# Designing a nanobody against Ascaris suum major sperm protein isoform alpha

Target sequence: AQSVPPGDINTQPSQKIVFNAPYDDKHTYHIKITNAGGRRIGWAIKTTNMRRLSVDPPCGVLDPKEKVLMAVSCDTFNAATEDLNNDRITIEWTNTPDGAAKQFRREWFQGDGMVRRKNLPIEYNL

Starting nanobody, numbered sequentially rather than by an antibody scheme: QVQLVESGGGLAKPGGSLRLSCVATGTILRILIRGWYRQAPGKDRELVAEITSGGTINYADSVKGRFTISRDDAKNAVYLQMSDLKSEDTAVYYCNIIYWERRSGDYEPASYWGQGTRVTVSS

Backbone model:
Amino acid sequence: AQSVPPGDINTQPSQKIVFNAPYDDKHTYHIKITNAGGRRIGWAIKTTNMRRLSVDPPCGVLDPKEKVLMAVSCDTFNAATEDLNNDRITIEWTNTPDGAAKQFRREWFQGDGMVRRKNLPIEYNL
Amino acid sequence: QVQLVESGGGLAKPGGSLRLSCVATGTILRILIRGWYRQAPGKDRELVAEITSGGTINYADSVKGRFTISRDDAKNAVYLQMSDLKSEDTAVYYCNIIYWERRSGDYEPASYWGQGTRVTVSS
């Protein structure tokens, strides 16, 4: 069967996530994710660094026009010794099956349906 | 391969108490969210309580003040203490976890559901 591509999402911020020194305390910022398409989507976060970075919630379901405020946190770390250049989060989303309950299911990303992605690199100001 | 084992369901009288337990086993990197959901006959599955790794707790309005969620990180377990049970609490209760799964060098959340444990509240 022919799959329908998922519509757009909007994020605020739209380009990157910026954390500011010093890194001797936990930093938390929020990302607003909005379903700008016409169909219900399942969405999930991928991260390059689960030890330093945390997200809450890490996944969910959004009806059209619905939004979620996702906390993105950076734990303390030693900026002089750790790699700062390769961290990102990626938002993946796909249409939910017709009739599916409004509860995230990983299986939606493993079928024939199209999965869209948006990367938000992490910038660490020193 | 992750497995969830729920226990503690059964028959209770109105005003009674039950304690549900759910233990996750298998290769689990880190659990992000632990939750209890319930589904009564003919109704949609609904959230009862959830607790995040950061300690944030959310309850359905219908159970606030009567149910308490807790966790044991060493056992990868989540518990639901149910007190002052009412007939409308009758349902199959499901444990759910959201956890990090490594795929292709990145980490992504995965979801796993238990098979459920039945709670019946009747006089």

All structures and effects on binding described here come from a predictive model, not from experiments.

## Trial 1: Y107M

Problem: Can methionine stand in for Tyr107 in the binder's CDR3?

Solution: Predicted binding is far weaker than for the starting design. Tyr107 rests against target Thr47, Thr48 and Met50 and forms a backbone hydrogen bond with Thr47. The methionine variant cannot be placed reliably, so its contacts are unknown, but the ring may help seat the loop. Tyr107 stays.

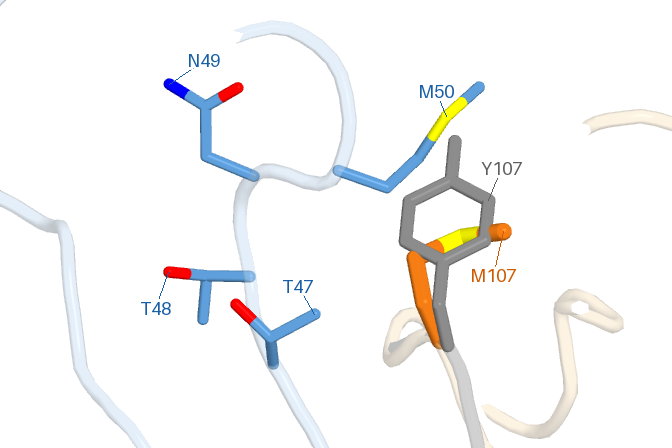
Y107M beside target Thr47, Thr48 and Met50, with the old side chain gray, the new one orange and target residues blue. In every panel, a dashed line is a polar contact in that particular model; a bond that most other predictions lack is treated as absent in the text.

## Trial 2: I98E

Problem: What happens when CDR3's Ile98 becomes glutamate?

Solution: The swap is expected to reduce affinity. Ile98 touches target Cys59, whereas the variant yields no trustworthy binding geometry. A charge is probably costly in this nonpolar spot, and the starting design is kept.

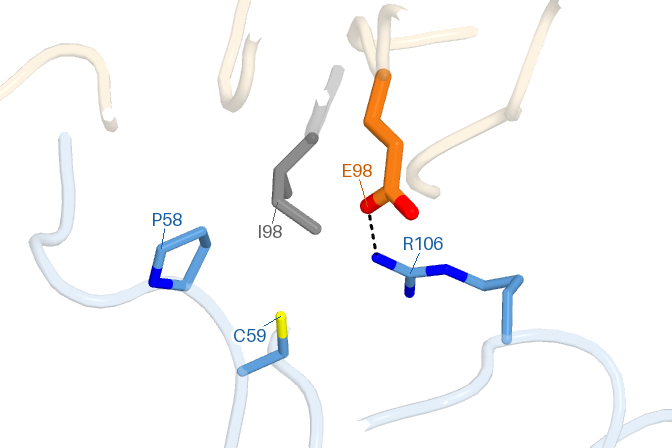
I98E with target Pro58, Cys59 and Arg106.

## Trial 3: D106E

Problem: Does lengthening CDR3's Asp106 to glutamate matter?

Solution: This swap is predicted to be beneficial. Asp106 lies against target Lys46 and forms a salt bridge with Arg88. Glu106 bridges to both, plausibly through its extra reach. Binder Glu108 also gains packing and a salt bridge with Lys46, although it stops packing against target Arg106, and binder Ile98 and Pro109 lose contact with Cys59. D106E is carried forward.

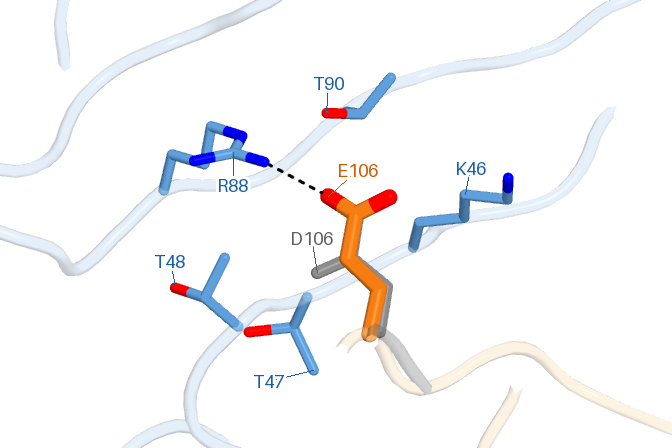
D106E with target Lys46, Thr48 and Arg88.

## Trial 4: P109L

Problem: With Glu106 in place, how does leucine compare with CDR3's Pro109?

Solution: Predicted binding is much stronger. Proline contacts target Ala44 and Pro58, while leucine covers Pro58 and Cys59 and keeps the backbone hydrogen bond to Arg106. The larger side chain may fill this nonpolar patch better.

Elsewhere, binder Glu50 gains a hydrogen bond to target Gln103, binder Ile98 meets target Phe104, and binder Glu106 meets target Thr48, though binder Glu108 loses its salt bridge to Lys46. The best design so far now carries D106E and P109L.

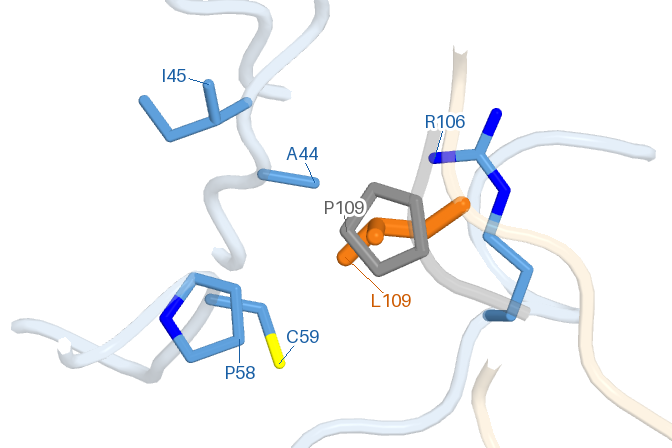
P109L with target Ala44, Pro58, Cys59 and Arg106.

## Trial 5: R30K

Problem: In the binder's CDR1, what does exchanging Arg30 for lysine do?

Solution: The exchange is predicted to be neutral. Arg30 leans on target Met50 and hydrogen-bonds to its backbone, whereas lysine only grazes it. Those contacts apparently contribute little. With nothing gained, Arg30 stays.

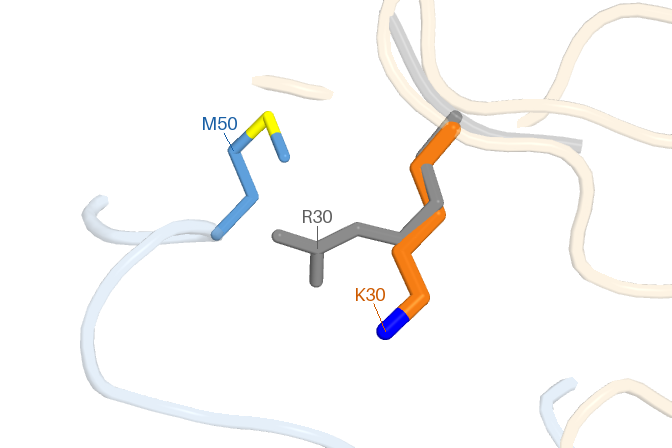
R30K with target Met50.

## Trial 6: A110V

Problem: How does valine fare in place of CDR3's Ala110?

Solution: The calculation disfavors it. Either residue scarcely reaches target Arg106, but the variant loses the hydrogen bond from binder Glu50 to Gln103 and the contact from binder Glu106 to Thr48. Added bulk may shift the loop, and alanine is retained.

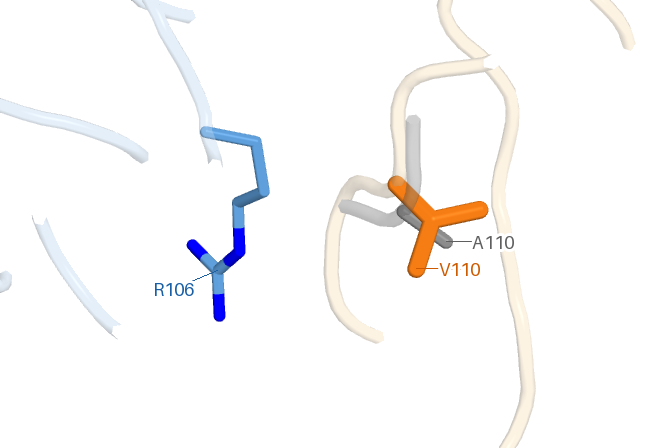
A110V with target Arg106.

## Trial 7: E106Y

Problem: What follows from replacing the binder's charged Glu106 with tyrosine?

Solution: Predicted binding is about the same. Tyrosine lies against target Lys46, giving up the salt bridges to Lys46 and Arg88 and the contact with Thr48. Ring packing might compensate, or the bridges may be worth little. Glu106 remains.

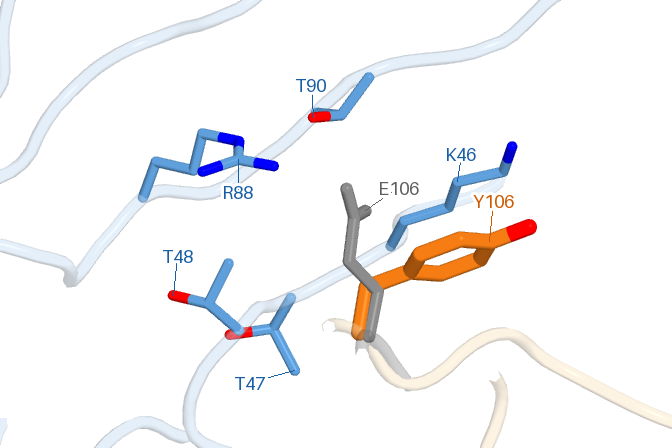
E106Y with target Lys46, Thr48 and Arg88.

## Trial 8: E106G

Problem: What if glycine removes that side chain altogether?

Solution: Affinity is expected to be essentially unchanged. Glycine makes neither salt bridge and only brushes target Thr47 and Thr48. Since glycine and tyrosine both match glutamate, the extra bridge cannot by itself explain trial 3. Aspartate may simply suit this loop position poorly. The best design so far keeps Glu106.

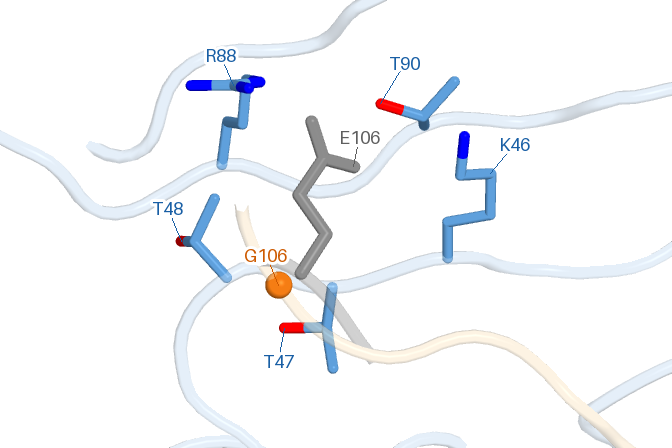
E106G with target Lys46, Thr47, Thr48 and Arg88.

## Trial 9: S111G

Problem: How does the design respond to glycine at CDR3's Ser111?

Solution: The swap is computed to be unfavorable. Serine sits against target Arg106, which glycine hardly contacts, and binder Glu50 loses its hydrogen bond to Gln103. Lost packing and a looser backbone could both contribute. Ser111 is kept.

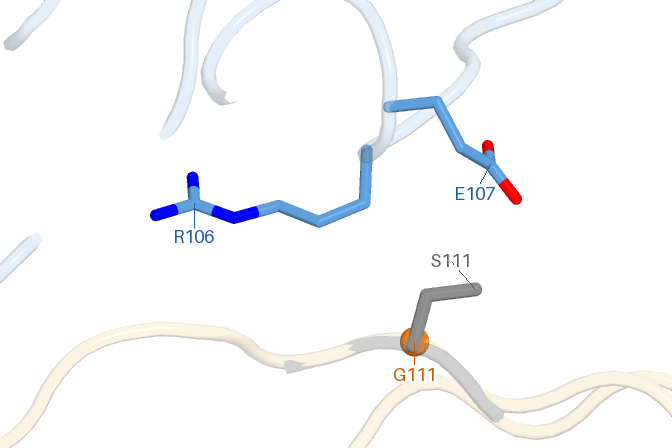
S111G with target Arg106 and Glu107.

## Trial 10: I98V

Problem: What is the effect of shortening binder Ile98 to valine?

Solution: Predicted binding is weaker. Isoleucine reaches target Phe104, but valine has no consistent partner. Binder Glu50 also loses its bond to Gln103, and framework Trp113 its packing against target Arg105. Together with I98E, this suggests that both length and nonpolar character matter here. Ile98 stays.

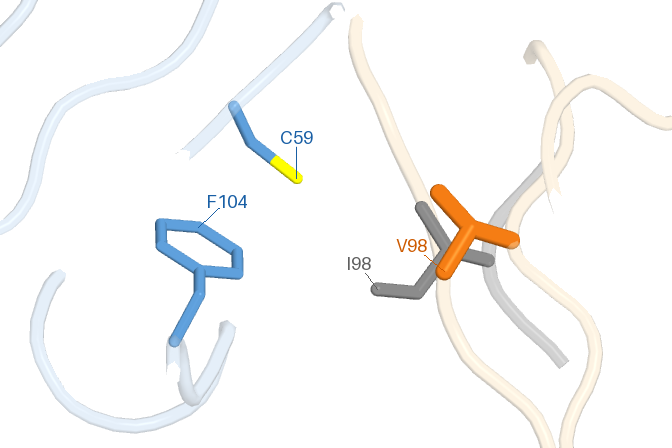
I98V with target Cys59 and Phe104.

## Trial 11: L109M

Problem: How does unbranched methionine compare with binder Leu109?

Solution: It is predicted to be deleterious. Methionine keeps the contact with target Pro58 and the backbone hydrogen bond to Arg106, but its side chain lies against Arg106 instead of Cys59. Leucine's shape seems to fit the patch better, and it is retained.

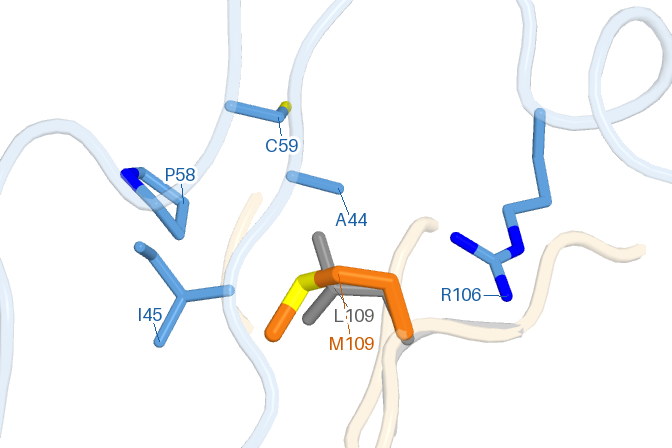
L109M with target Pro58, Cys59 and Arg106.

## Trial 12: A110L

Problem: What does leucine do in place of binder Ala110?

Solution: It is expected to reduce affinity. Like alanine, leucine makes only glancing contact with target Arg106, and binder Glu106 no longer rests on Thr48. Both larger residues tried here add bulk without adding contacts, which suggests that the loop prefers a small one. Ala110 remains.

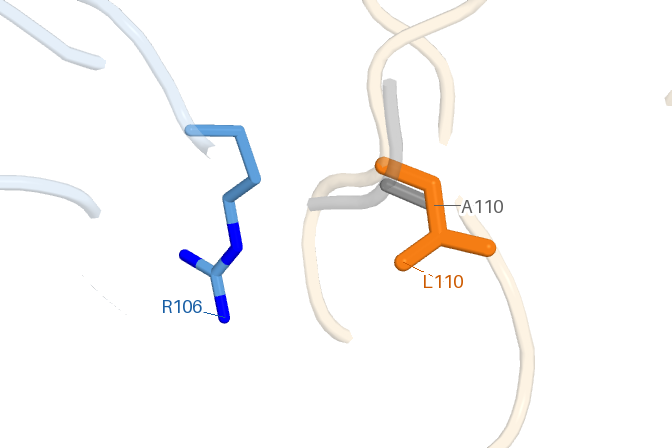
A110L with target Arg106.

## Trial 13: R30L

Problem: Does it matter if CDR1's Arg30 becomes nonpolar leucine?

Solution: The calculation shows no clear preference. Leucine still lies against target Met50 but lacks arginine's hydrogen bond, which again looks dispensable. Binder Glu106 also loses its Thr48 contact, so that loss alone is unlikely to explain the results at position 110. Arg30 is kept.

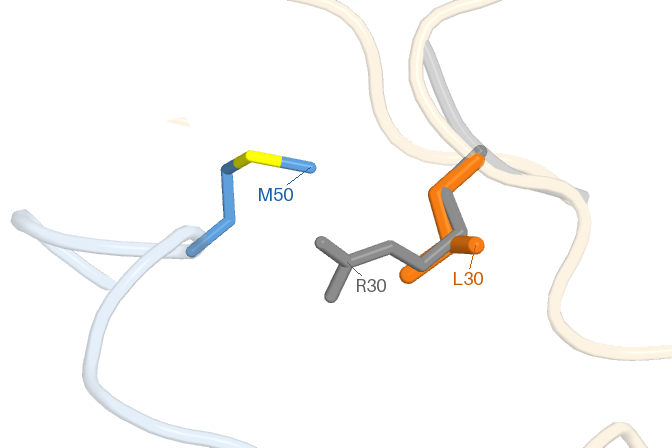
R30L with target Met50.

## Trial 14: L109I

Problem: What happens when binder Leu109 becomes its isomer, isoleucine?

Solution: The swap is disfavored by the calculation. Isoleucine keeps leucine's contacts with target Pro58, Cys59 and Arg106, adding Ala44 and a backbone hydrogen bond with Ile45. Binder Trp100 also gains target Val55.

However, binder Leu47 and Glu50 lose their contacts with target Gln103, and binder Ile98 leaves Phe104. Branching nearer the backbone may reposition the binder, gaining local contacts at the expense of others. Leu109 stays.

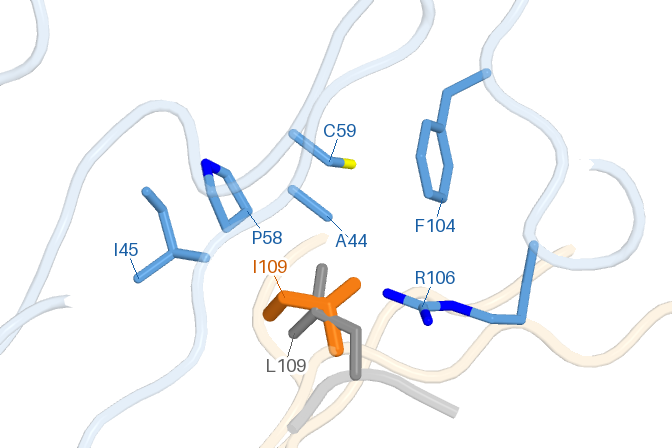
L109I with target Ala44, Ile45, Pro58, Cys59, Phe104 and Arg106.

## Trial 15: L32S

Problem: How does small, polar serine fare at CDR1's Leu32?

Solution: Weaker binding is predicted. Leucine presses against target Pro58, which serine hardly reaches. Binder Ile33 also loses Pro58, binder Glu106 loses Thr48, and binder Trp100 trades Thr47 for Val55 and Pro58. This rearrangement apparently cannot replace CDR1's nonpolar cover, and Leu32 is retained.

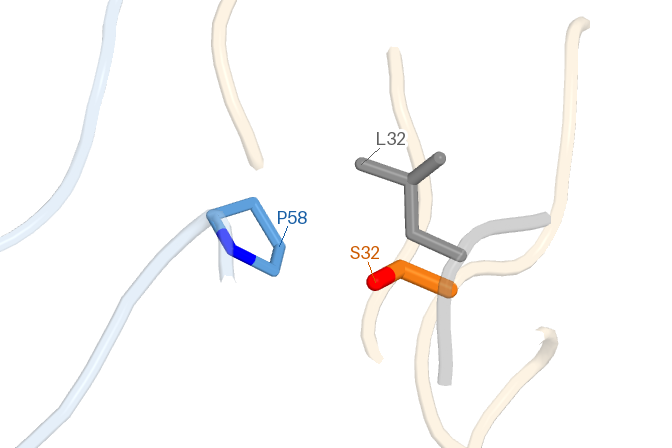
L32S with target Pro58.

## Trial 16: I33P

Problem: What comes of putting proline at the neighboring binder residue, Ile33?

Solution: The swap is computed to be strongly unfavorable. Both residues contact target Pro58, so local packing does not explain the result. Binder Glu50 loses its bond to Gln103, while binder Glu106 and Trp113 stop packing against Thr48 and Arg105, respectively. Proline restricts the backbone and lacks an amide hydrogen, so it may distort the binding surface. Ile33 remains.

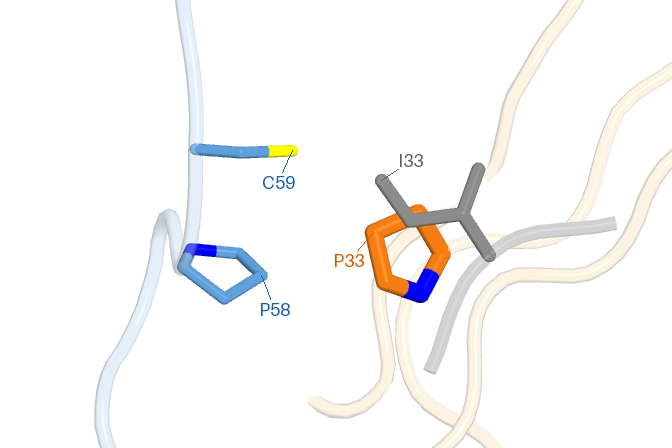
I33P with target Pro58 and Cys59.

## Trial 17: R30F

Problem: How does aromatic phenylalanine compare with binder Arg30?

Solution: Predicted affinity hardly changes. Phenylalanine only skims target Met50, without arginine's hydrogen bond, and binder Glu106 loses its Thr48 contact. Position 30 appears tolerant of quite different chemistries. The swap is not adopted.

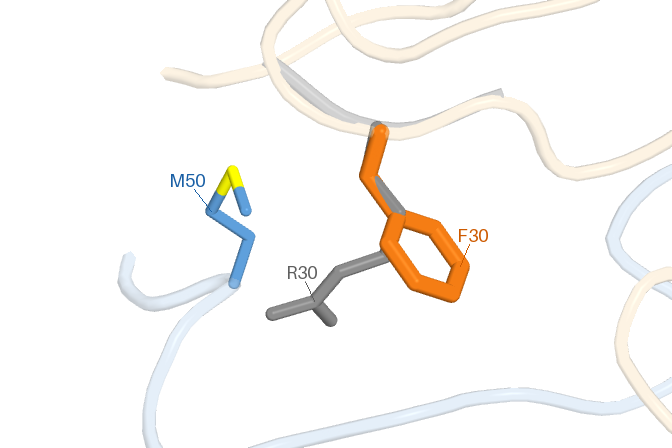
R30F with target Met50.

## The final design: D106E and P109L

The best design overall carries these two swaps. Its interface is modelled with confidence, and its predicted binding is far stronger than that of the starting nanobody.

Final sequence: QVQLVESGGGLAKPGGSLRLSCVATGTILRILIRGWYRQAPGKDRELVAEITSGGTINYADSVKGRFTISRDDAKNAVYLQMSDLKSEDTAVYYCNIIYWERRSGEYELASYWGQGTRVTVSS

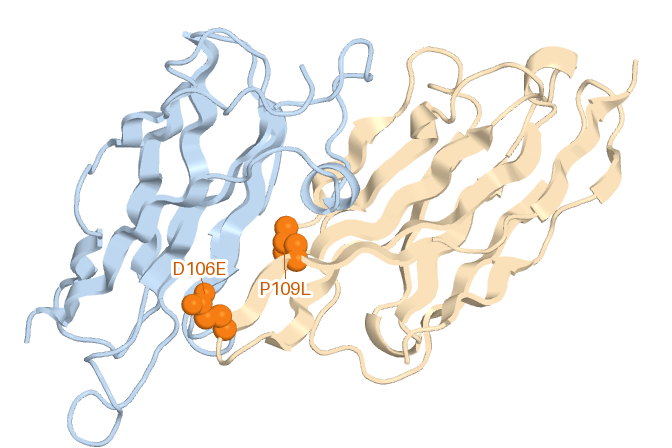
The final complex, with the target pale blue, the binder pale orange and the D106E and P109L side chains as orange spheres.

## What this target wants from a binder

The predictions favor well-fitted nonpolar side chains around target Pro58, Cys59 and Phe104. On the binder, that means leucine at 109 rather than proline, methionine or isoleucine, supported by Leu32, Ile33 and Ile98. They also favor aromatic Tyr107 against target Thr47, Thr48 and Met50. Binder Trp100 shares that patch, though it is never varied.

Target Gln103 meets binder Tyr37, Leu47 and Glu50. Several disfavored swaps lose the Glu50 hydrogen bond, although no trial isolates its value. Near target Arg106, the calculations prefer the binder's small Ala110 and Ser111.

Charge seems less important at binder position 106, where glutamate, tyrosine and glycine perform alike and aspartate is less favored, and at position 30, which accepts arginine, lysine, leucine or phenylalanine. The predictions argue most strongly against proline at 33 and methionine at 107, and also against a charged or shorter residue at 98, serine at 32, bulk at 110 and glycine at 111.